# Substitutions in a nanobody against a DUF2158 protein

The target was a DUF2158 domain-containing protein from Flavobacteriales.

Target sequence: MKTKEINIGDKIFHKSNSTIVWVVERITDDEVSCSTVIKETLEQKKETFTITSIEKCSEPTFYVSKRTNNNRY

Starting nanobody, numbered sequentially along the chain: DVQLVESGGGLVQPGGSLRLSCAASESISGIFFMAWYRQGPGEQRELVAVISIHGDPAYADSVKGRFTISRDNAKNMVYLLMSNLRPEDTAVYYCNRLNSGPWGQGTQVTVSS

In silico complex, binder last:
């Protein structure tokens, strides 16, 4: 079994709309089930995306030179 | 099933502040969204604030700028800091997982001069 660097709880976005951030709730073979909350209405939206259609929001590059992006917090 | 106990309510004057607490019986670190709701006299329960597993909050328009939701996963606590309280904030306040039940007893907040 292969992990695609996507884990339950991760923040992700769909490649077609990077302005919406989703939380991964469940992962199956090729899909992630996720949800978000619309800030204007507080409505919870749920979607299922293929793993190839999404990307993680965060980037853990904290041990590079530390001068480019020192945001460990 | 996670049991949730609300506390910190009371009687305050308009403009006052209160900090509500929600103690969970089990770890909340894996719960994707936690929320505070309120129910005023004769009203339906309404969602007031939500906080994601990452600490990202969202608020109802009626409380934006006055209320702050937070979570402390290490202590299994969720908080609602309420500032600049108004009489229309009078309600029983409940915490829960977003869009989930069952409900606890809640904690009464009364804002009256």
């Amino acid at each position: 079994m292969k992990t695609k660097e996507i884990n339950i709880g991760d923040k992700i976005f769909h490649k077609s709309n990077s302005t919406i951030v989703w939380v991964v709730e469940r992962i199956t073979d090729d899909e992630v089930s996720c949800s978000t909350v619309i800030k204007e209405t507080l409505e919870q939206k749920k979607e299922t995306f293929t793993i190839t259609s999404i990307e993680k929001c965060s980037e853990p590059t904290f041990y590079v030179s530390k001068r480019t992006n020192n945001n460990r917090y | 099933d996670v049991q949730l106990v609300e506390s910190g309510g009371g009687l305050v004057q308009p403009g006052g502040s209160l900090r509500l607490s929600c103690a969970a019986s089990e770890s909340i670190s894996g719960i994707f969204f936690m929320a505070w709701y309120r129910q005023g006299p004769g009203e339906q329960r309404e969602l007031v604030a939500v906080i994601s597993i990452h600490g990202d909050p969202a608020y109802a328009d009626s409380v934006k700028g006055r209320f702050t939701i937070s979570r402390d996963n290490a202590k299994n606590m969720v908080y609602l800091l309420m500032s600049n309280l108004r009489p229309e904030d009078t309600a029983v306040y409940y915490c829960n997982r977003l869009n989930s039940g069952p409900w606890g007893q809640g904690t009464q907040v009364t804002v009256s001069s």

All structures and outcomes here were computed from predicted binding interfaces rather than measured.

## Step 1: F32Y/H54T/L98I

F32Y/H54T/L98I sharply reduced predicted binding, so the starting design remained the parent sequence. In that design, Phe32 in CDR1 lay against target Ile8, Val23 and Glu25. His54 in CDR2 hydrogen-bonded to the backbone of target Gly9 and leaned on Lys11, while Leu98 in CDR3 met target Gln44. The variant could not be placed reliably, leaving unclear which of these three sites had suffered.

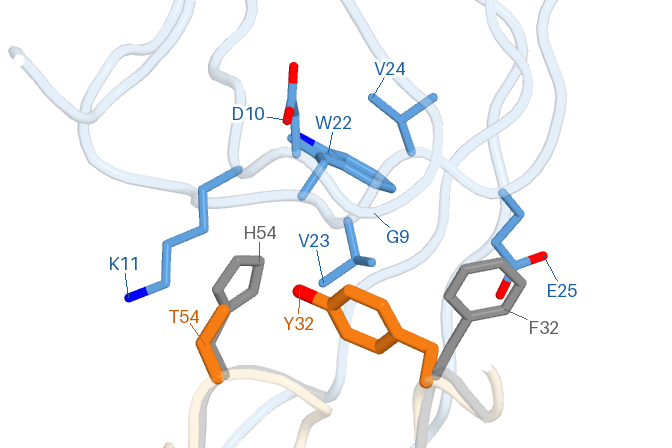
F32Y and H54T overlaid on the parent pose near target Gly9, Lys11, Val23 and Glu25, with old side chains gray, new ones orange and target residues blue. These views use one predicted model apiece and draw its polar contacts as dashes; only those that persist from model to model count as bonds in the text.

## Step 2: F33L/Y59I

F33L/Y59I was a far poorer predicted binder, with no dependable pose. Phe33 in CDR1 had covered target strand residues Val23, Ser35, Thr36 and Val37, whereas Tyr59 in CDR2 only grazed target Lys39 and Leu42. Leucine may have been too small to replace the ring at 33, although the two substitutions were not separated.

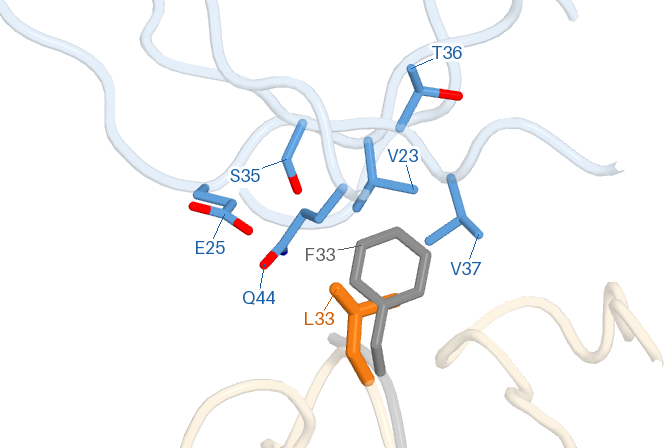
F33L overlaid on the parent pose, beside target Val23, Ser35, Thr36 and Val37.

## Step 3: F32Y/V50I/L98P

With F32Y/V50I/L98P, predicted binding fell steeply and the nanobody's placement became uncertain. Val50 in CDR2 had only brushed target Val37. The likelier liabilities were a hydroxyl added to the ring beside target Ile8 and Val23, and a proline replacing the leucine that reached target Gln44.

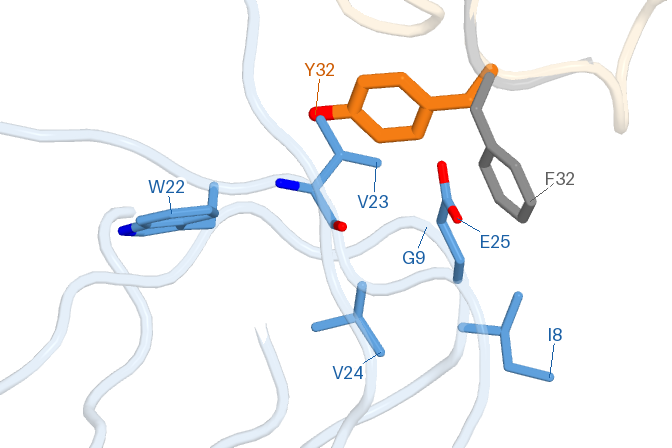
F32Y superposed on the parent pose near target Ile8, Val23 and Glu25.

## Step 4: I53N/L98P

I53N/L98P greatly reduced predicted binding and gave no credible complex. Ile53 in CDR2 had made marginal contact with target Gly9 and Val23, and Leu98 had rested on target Gln44. Both substitutions removed hydrophobic surface, and proline may also have distorted CDR3 by restricting its backbone.

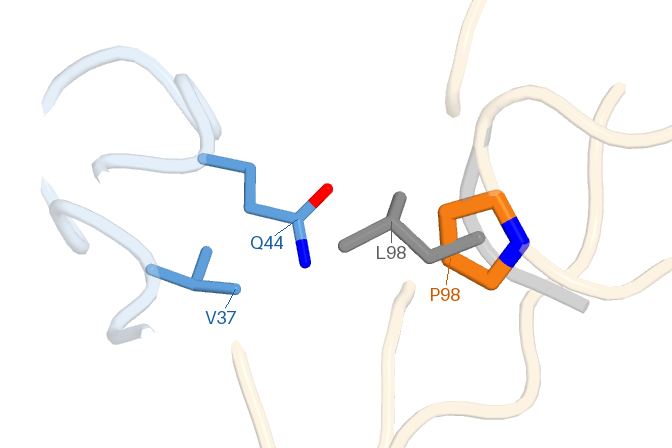
L98P superposed on the parent pose, with target Val37 and Gln44.

## Step 5: F32Y/P57I

F32Y/P57I made a much poorer predicted binder, again without a trustworthy pose. Pro57 in CDR2 had scarcely reached target Lys39, but its rigidity could have shaped the loop. Tyr32 had now appeared in three poor variants, suggesting, without proving, that the target surface around Ile8 and Val23 disfavored the extra hydroxyl.

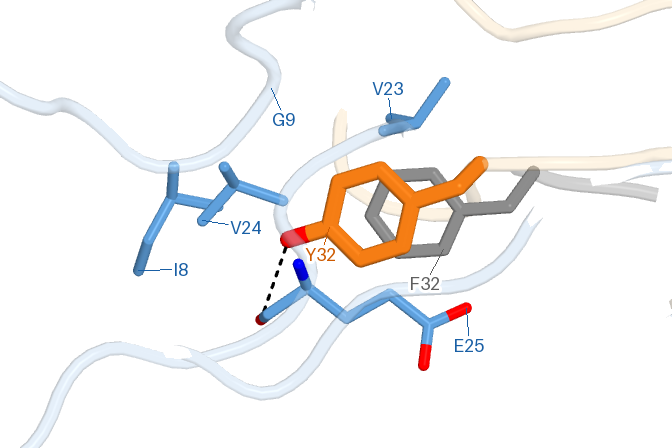
F32Y beside target Ile8, Val23 and Glu25.

## Step 6: F32N/H54K

Predicted binding was heavily reduced by F32N/H54K, and no reliable arrangement emerged. Asn32 offered a small polar amide where a ring had covered target Ile8 and Val23. Lys54 introduced a positive charge where histidine had touched target Lys11, so lost packing and repulsion were both plausible.

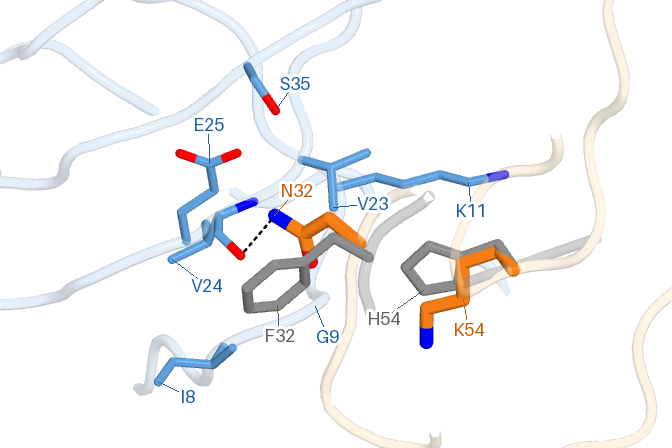
F32N and H54K with target Ile8, Gly9, Lys11 and Val23.

## Step 7: F33Y/L98D/N99S

F33Y/L98D/N99S was a far poorer predicted binder. Tyr33 hydrogen-bonded to both the backbone and side chain of target Ser35 and packed against Ser35 and Val37, but lost phenylalanine's contacts with Val23 and Thr36. Binder Val50 gained packing against target Val37.

In CDR3, neither Asp98 nor Ser99 held a steady contact, so both the Leu98 packing and the Asn99 hydrogen bond to target Gln44 disappeared. The new hydrogen bonds apparently did not make up for these losses.

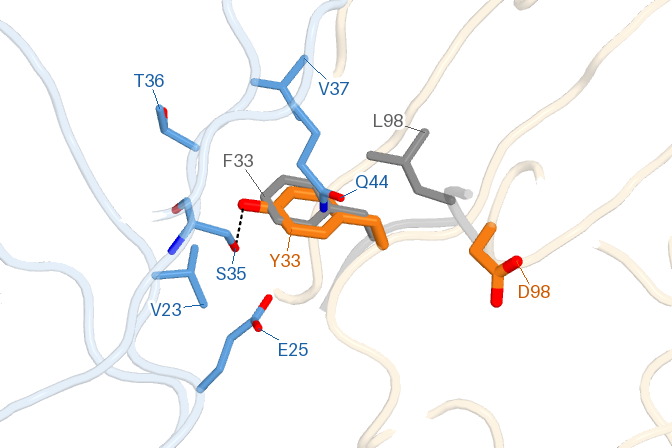
F33Y and L98D near target Ser35, Val37 and Gln44.

## Step 8: F32E/P57G/N99S

F32E/P57G/N99S severely reduced predicted binding and left the pose unresolved. Glu32 brought a negative charge to a position that had touched target Glu25. Gly57 could have loosened CDR2, and Ser99, shorter than asparagine, may again have failed to reach target Gln44.

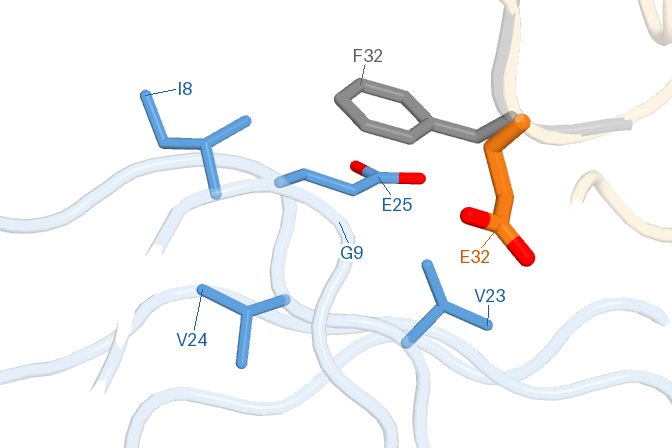
F32E overlaid on the parent pose near target Ile8, Val23 and Glu25.

## Step 9: F32L/H54Q/Y59W

F32L/H54Q/Y59W produced a much poorer predicted binder. Leu32 kept target Val23 and Glu25 but lost Ile8. Gln54 preserved histidine's contacts with target Gly9 and Lys11, Trp59 stayed peripheral, and binder Ile53 gained packing against target Gly9. Losing the ring at 32 may have mattered, but these modest changes did not explain so large a drop.

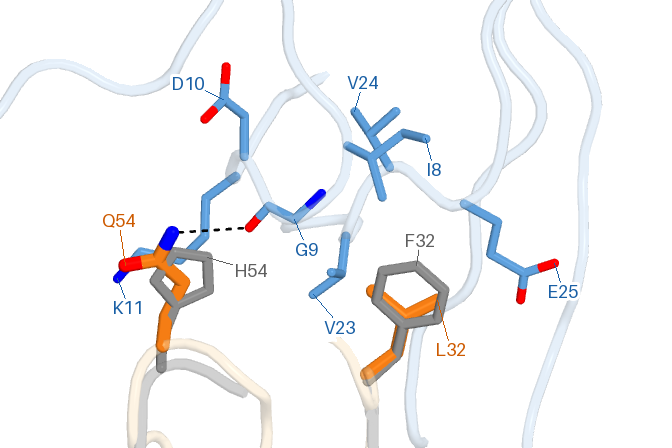
F32L and H54Q with target Ile8, Gly9, Lys11, Val23 and Glu25.

## Step 10: F32G/F33P/L98A

After F32G/F33P/L98A, predicted binding was drastically reduced, with no convincing placement. Both CDR1 rings were gone and Leu98 was cut back to a methyl side chain, probably leaving too little to cover target Ile8, Val23, Val37 and Gln44.

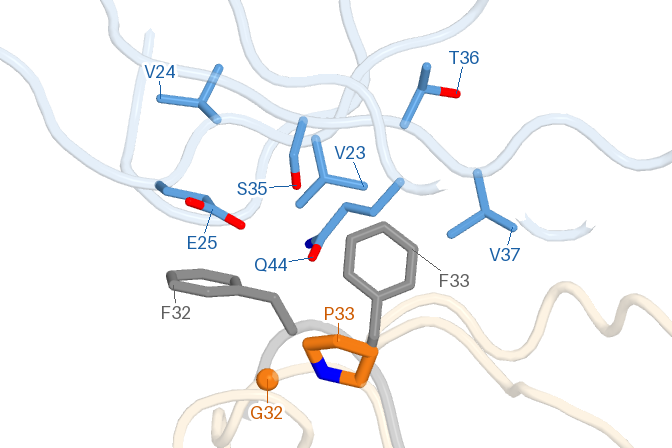
F32G and F33P superposed on the parent pose, with target Val23, Glu25, Ser35 and Val37.

## Step 11: F32Y/H54V

F32Y/H54V was a far poorer predicted binder whose pose remained doubtful. Besides repeating the suspect tyrosine, it put valine at 54, a side chain unable to make histidine's hydrogen bond to the backbone of target Gly9. The starting design was still the parent sequence.

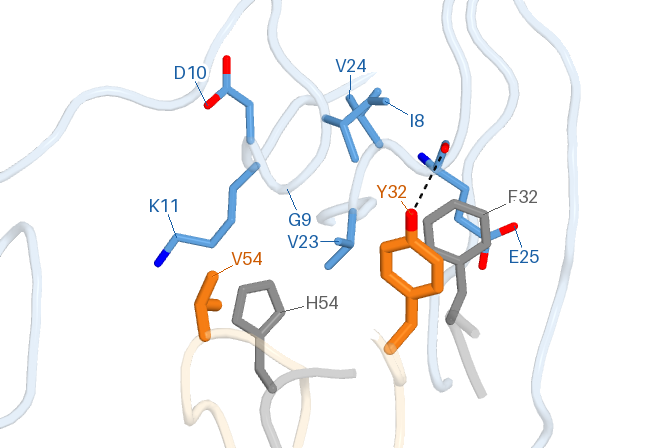
F32Y and H54V near target Gly9, Lys11, Val23 and Glu25.

## Step 12: F33W/A58Y/Y59F

F33W/A58Y/Y59F improved predicted binding and became the parent sequence. Trp33 retained packing against target Val23, Thr36 and Val37 while adding a hydrogen bond to Ser35. An indole offers both a broad face and an NH donor, which seemed to suit this mixed surface; Tyr33 had also bonded to the serine but covered less.

In CDR2, Ala58 had hardly reached the target, whereas Tyr58 lay against its Val37 and Lys39. Phe59 still only skimmed target Lys39 and Leu42. The gain probably came from 33, 58 or both.

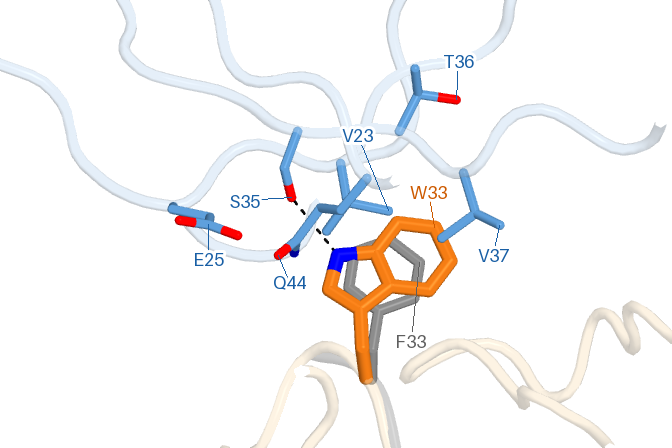
F33W with target Val23, Ser35, Thr36 and Val37.

## Step 13: F32N/D56F/Y58F

Against the new parent sequence, F32N/D56F/Y58F greatly reduced predicted binding and yielded no reliable pose. Asp56 in CDR2 had formed a salt bridge with target Lys11, which phenylalanine could not replace. The variant also lacked the ring at 32 and the hydroxyl of Tyr58, so the cause could not be pinned down.

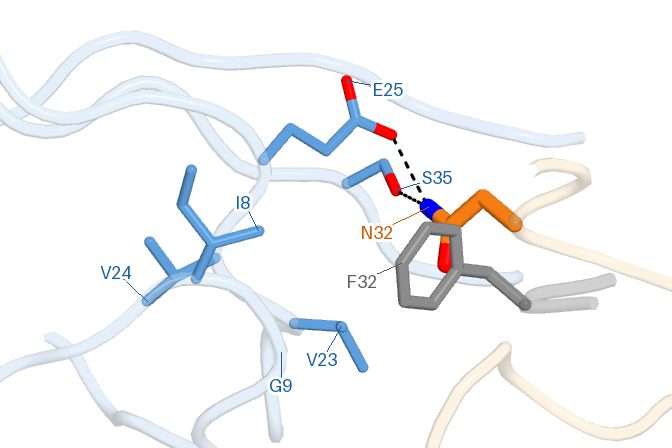
F32N near target Ile8, Val23 and Glu25.

## Step 14: H54N/F59L

H54N/F59L was a better predicted binder, and both substitutions entered the parent sequence. Like histidine, Asn54 hydrogen-bonded to the backbone of target Gly9 and packed against Lys11. Leu59 remained at the fringe, near target Lys39 and Leu42, while binder Phe32 lost its packing against target Val23. The compact amide may have fitted more comfortably, but the contacts did not explain the improvement.

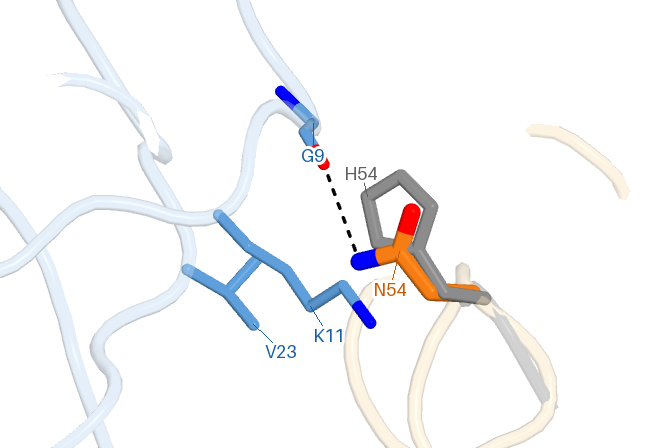
H54N with target Gly9, Lys11 and Val23, the previous binder overlaid on the new pose.

## Step 15: F32M/V50P/D56G

F32M/V50P/D56G strongly reduced predicted binding, and the pose shifted. Met32 touched target Val23 and Glu25 instead of Ile8 and Glu25, and Gly56 gave up the salt bridge to target Lys11. Binder Pro50 and Ser52 gained packing against target Val37 and Val23, respectively.

However, Asn54 no longer rested on target Lys11, and Tyr58 lost target Val37 and Lys39. Part of the cost therefore seemed to arise at binder residues that had not been substituted.

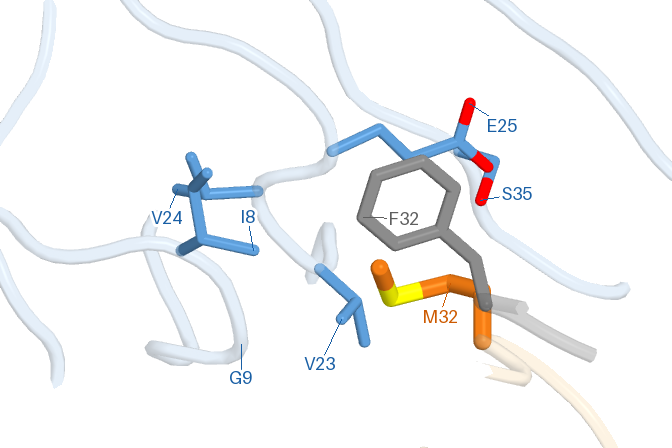
F32M beside target Ile8, Val23 and Glu25.

## Step 16: Y58H/L98F/N99T

Y58H/L98F/N99T gave a much poorer predicted binder than the parent sequence. The smaller His58 kept target Val37 but lost Lys39. Phe98 reached target Val37 as well as Gln44, but Thr99 made no stable contact, forfeiting the hydrogen bond to Gln44. Extra packing at 98 apparently could not compensate.

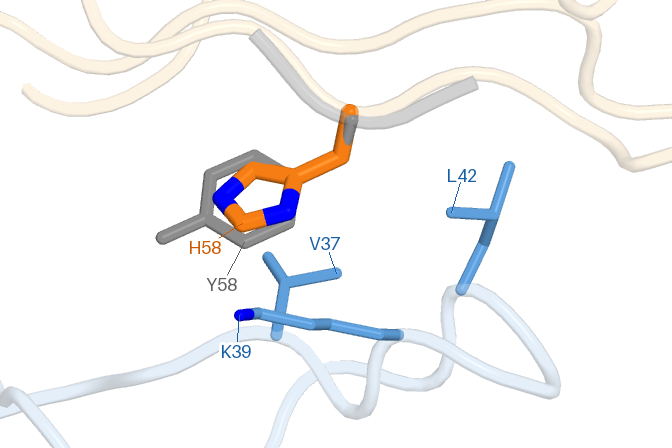
Y58H with target Val37, Lys39 and Leu42.

## The final design: F33W/H54N/A58Y/Y59L

The best design came from step 14 and built on step 12. It was a better predicted binder than the start, with a confidently modelled interface.

Final sequence: DVQLVESGGGLVQPGGSLRLSCAASESISGIFWMAWYRQGPGEQRELVAVISINGDPYLADSVKGRFTISRDNAKNMVYLLMSNLRPEDTAVYYCNRLNSGPWGQGTQVTVSS

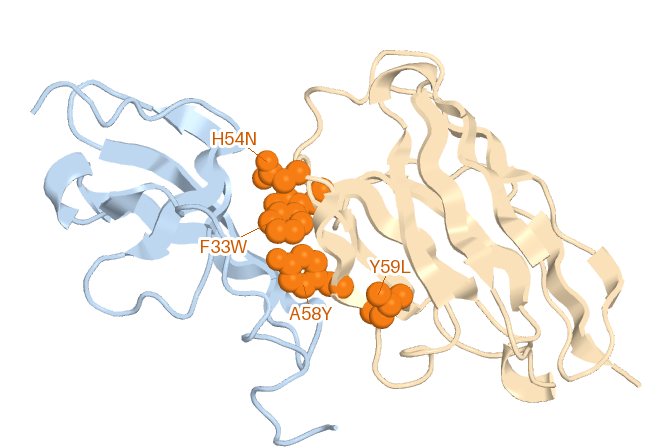
The final complex, with the target pale blue, the binder pale orange and side chains differing from the start as orange spheres.

## What the predictions favored

The predictions favored aromatic side chains over the target's hydrophobic residues: Phe32 against target Ile8 and neighboring Glu25, Trp33 across target Val23, Thr36 and Val37 with a hydrogen bond to Ser35, and Tyr58 against target Val37 and Lys39. Framework Leu47 and CDR3 Leu98 added aliphatic packing against target Leu42 and Gln44, respectively.

Three polar side chains completed the preferred interface: a hydrogen-bond donor, Asn54, for the backbone of target Gly9; an acid, Asp56, for target Lys11; and an amide, Asn99, for target Gln44. Binder position 59 was peripheral and accepted phenylalanine or leucine.

The predictions argued against shrinking the rings at binder positions 33 and 58, and every variant that replaced Phe32, Asp56, Leu98 or Asn99 fared far worse, even with conservative replacements. Because substitutions always came in groups, these individual preferences remained inferences. Overall, new contacts were favored when the existing links to target Gly9, Lys11 and Gln44 survived and Phe32 stayed in place.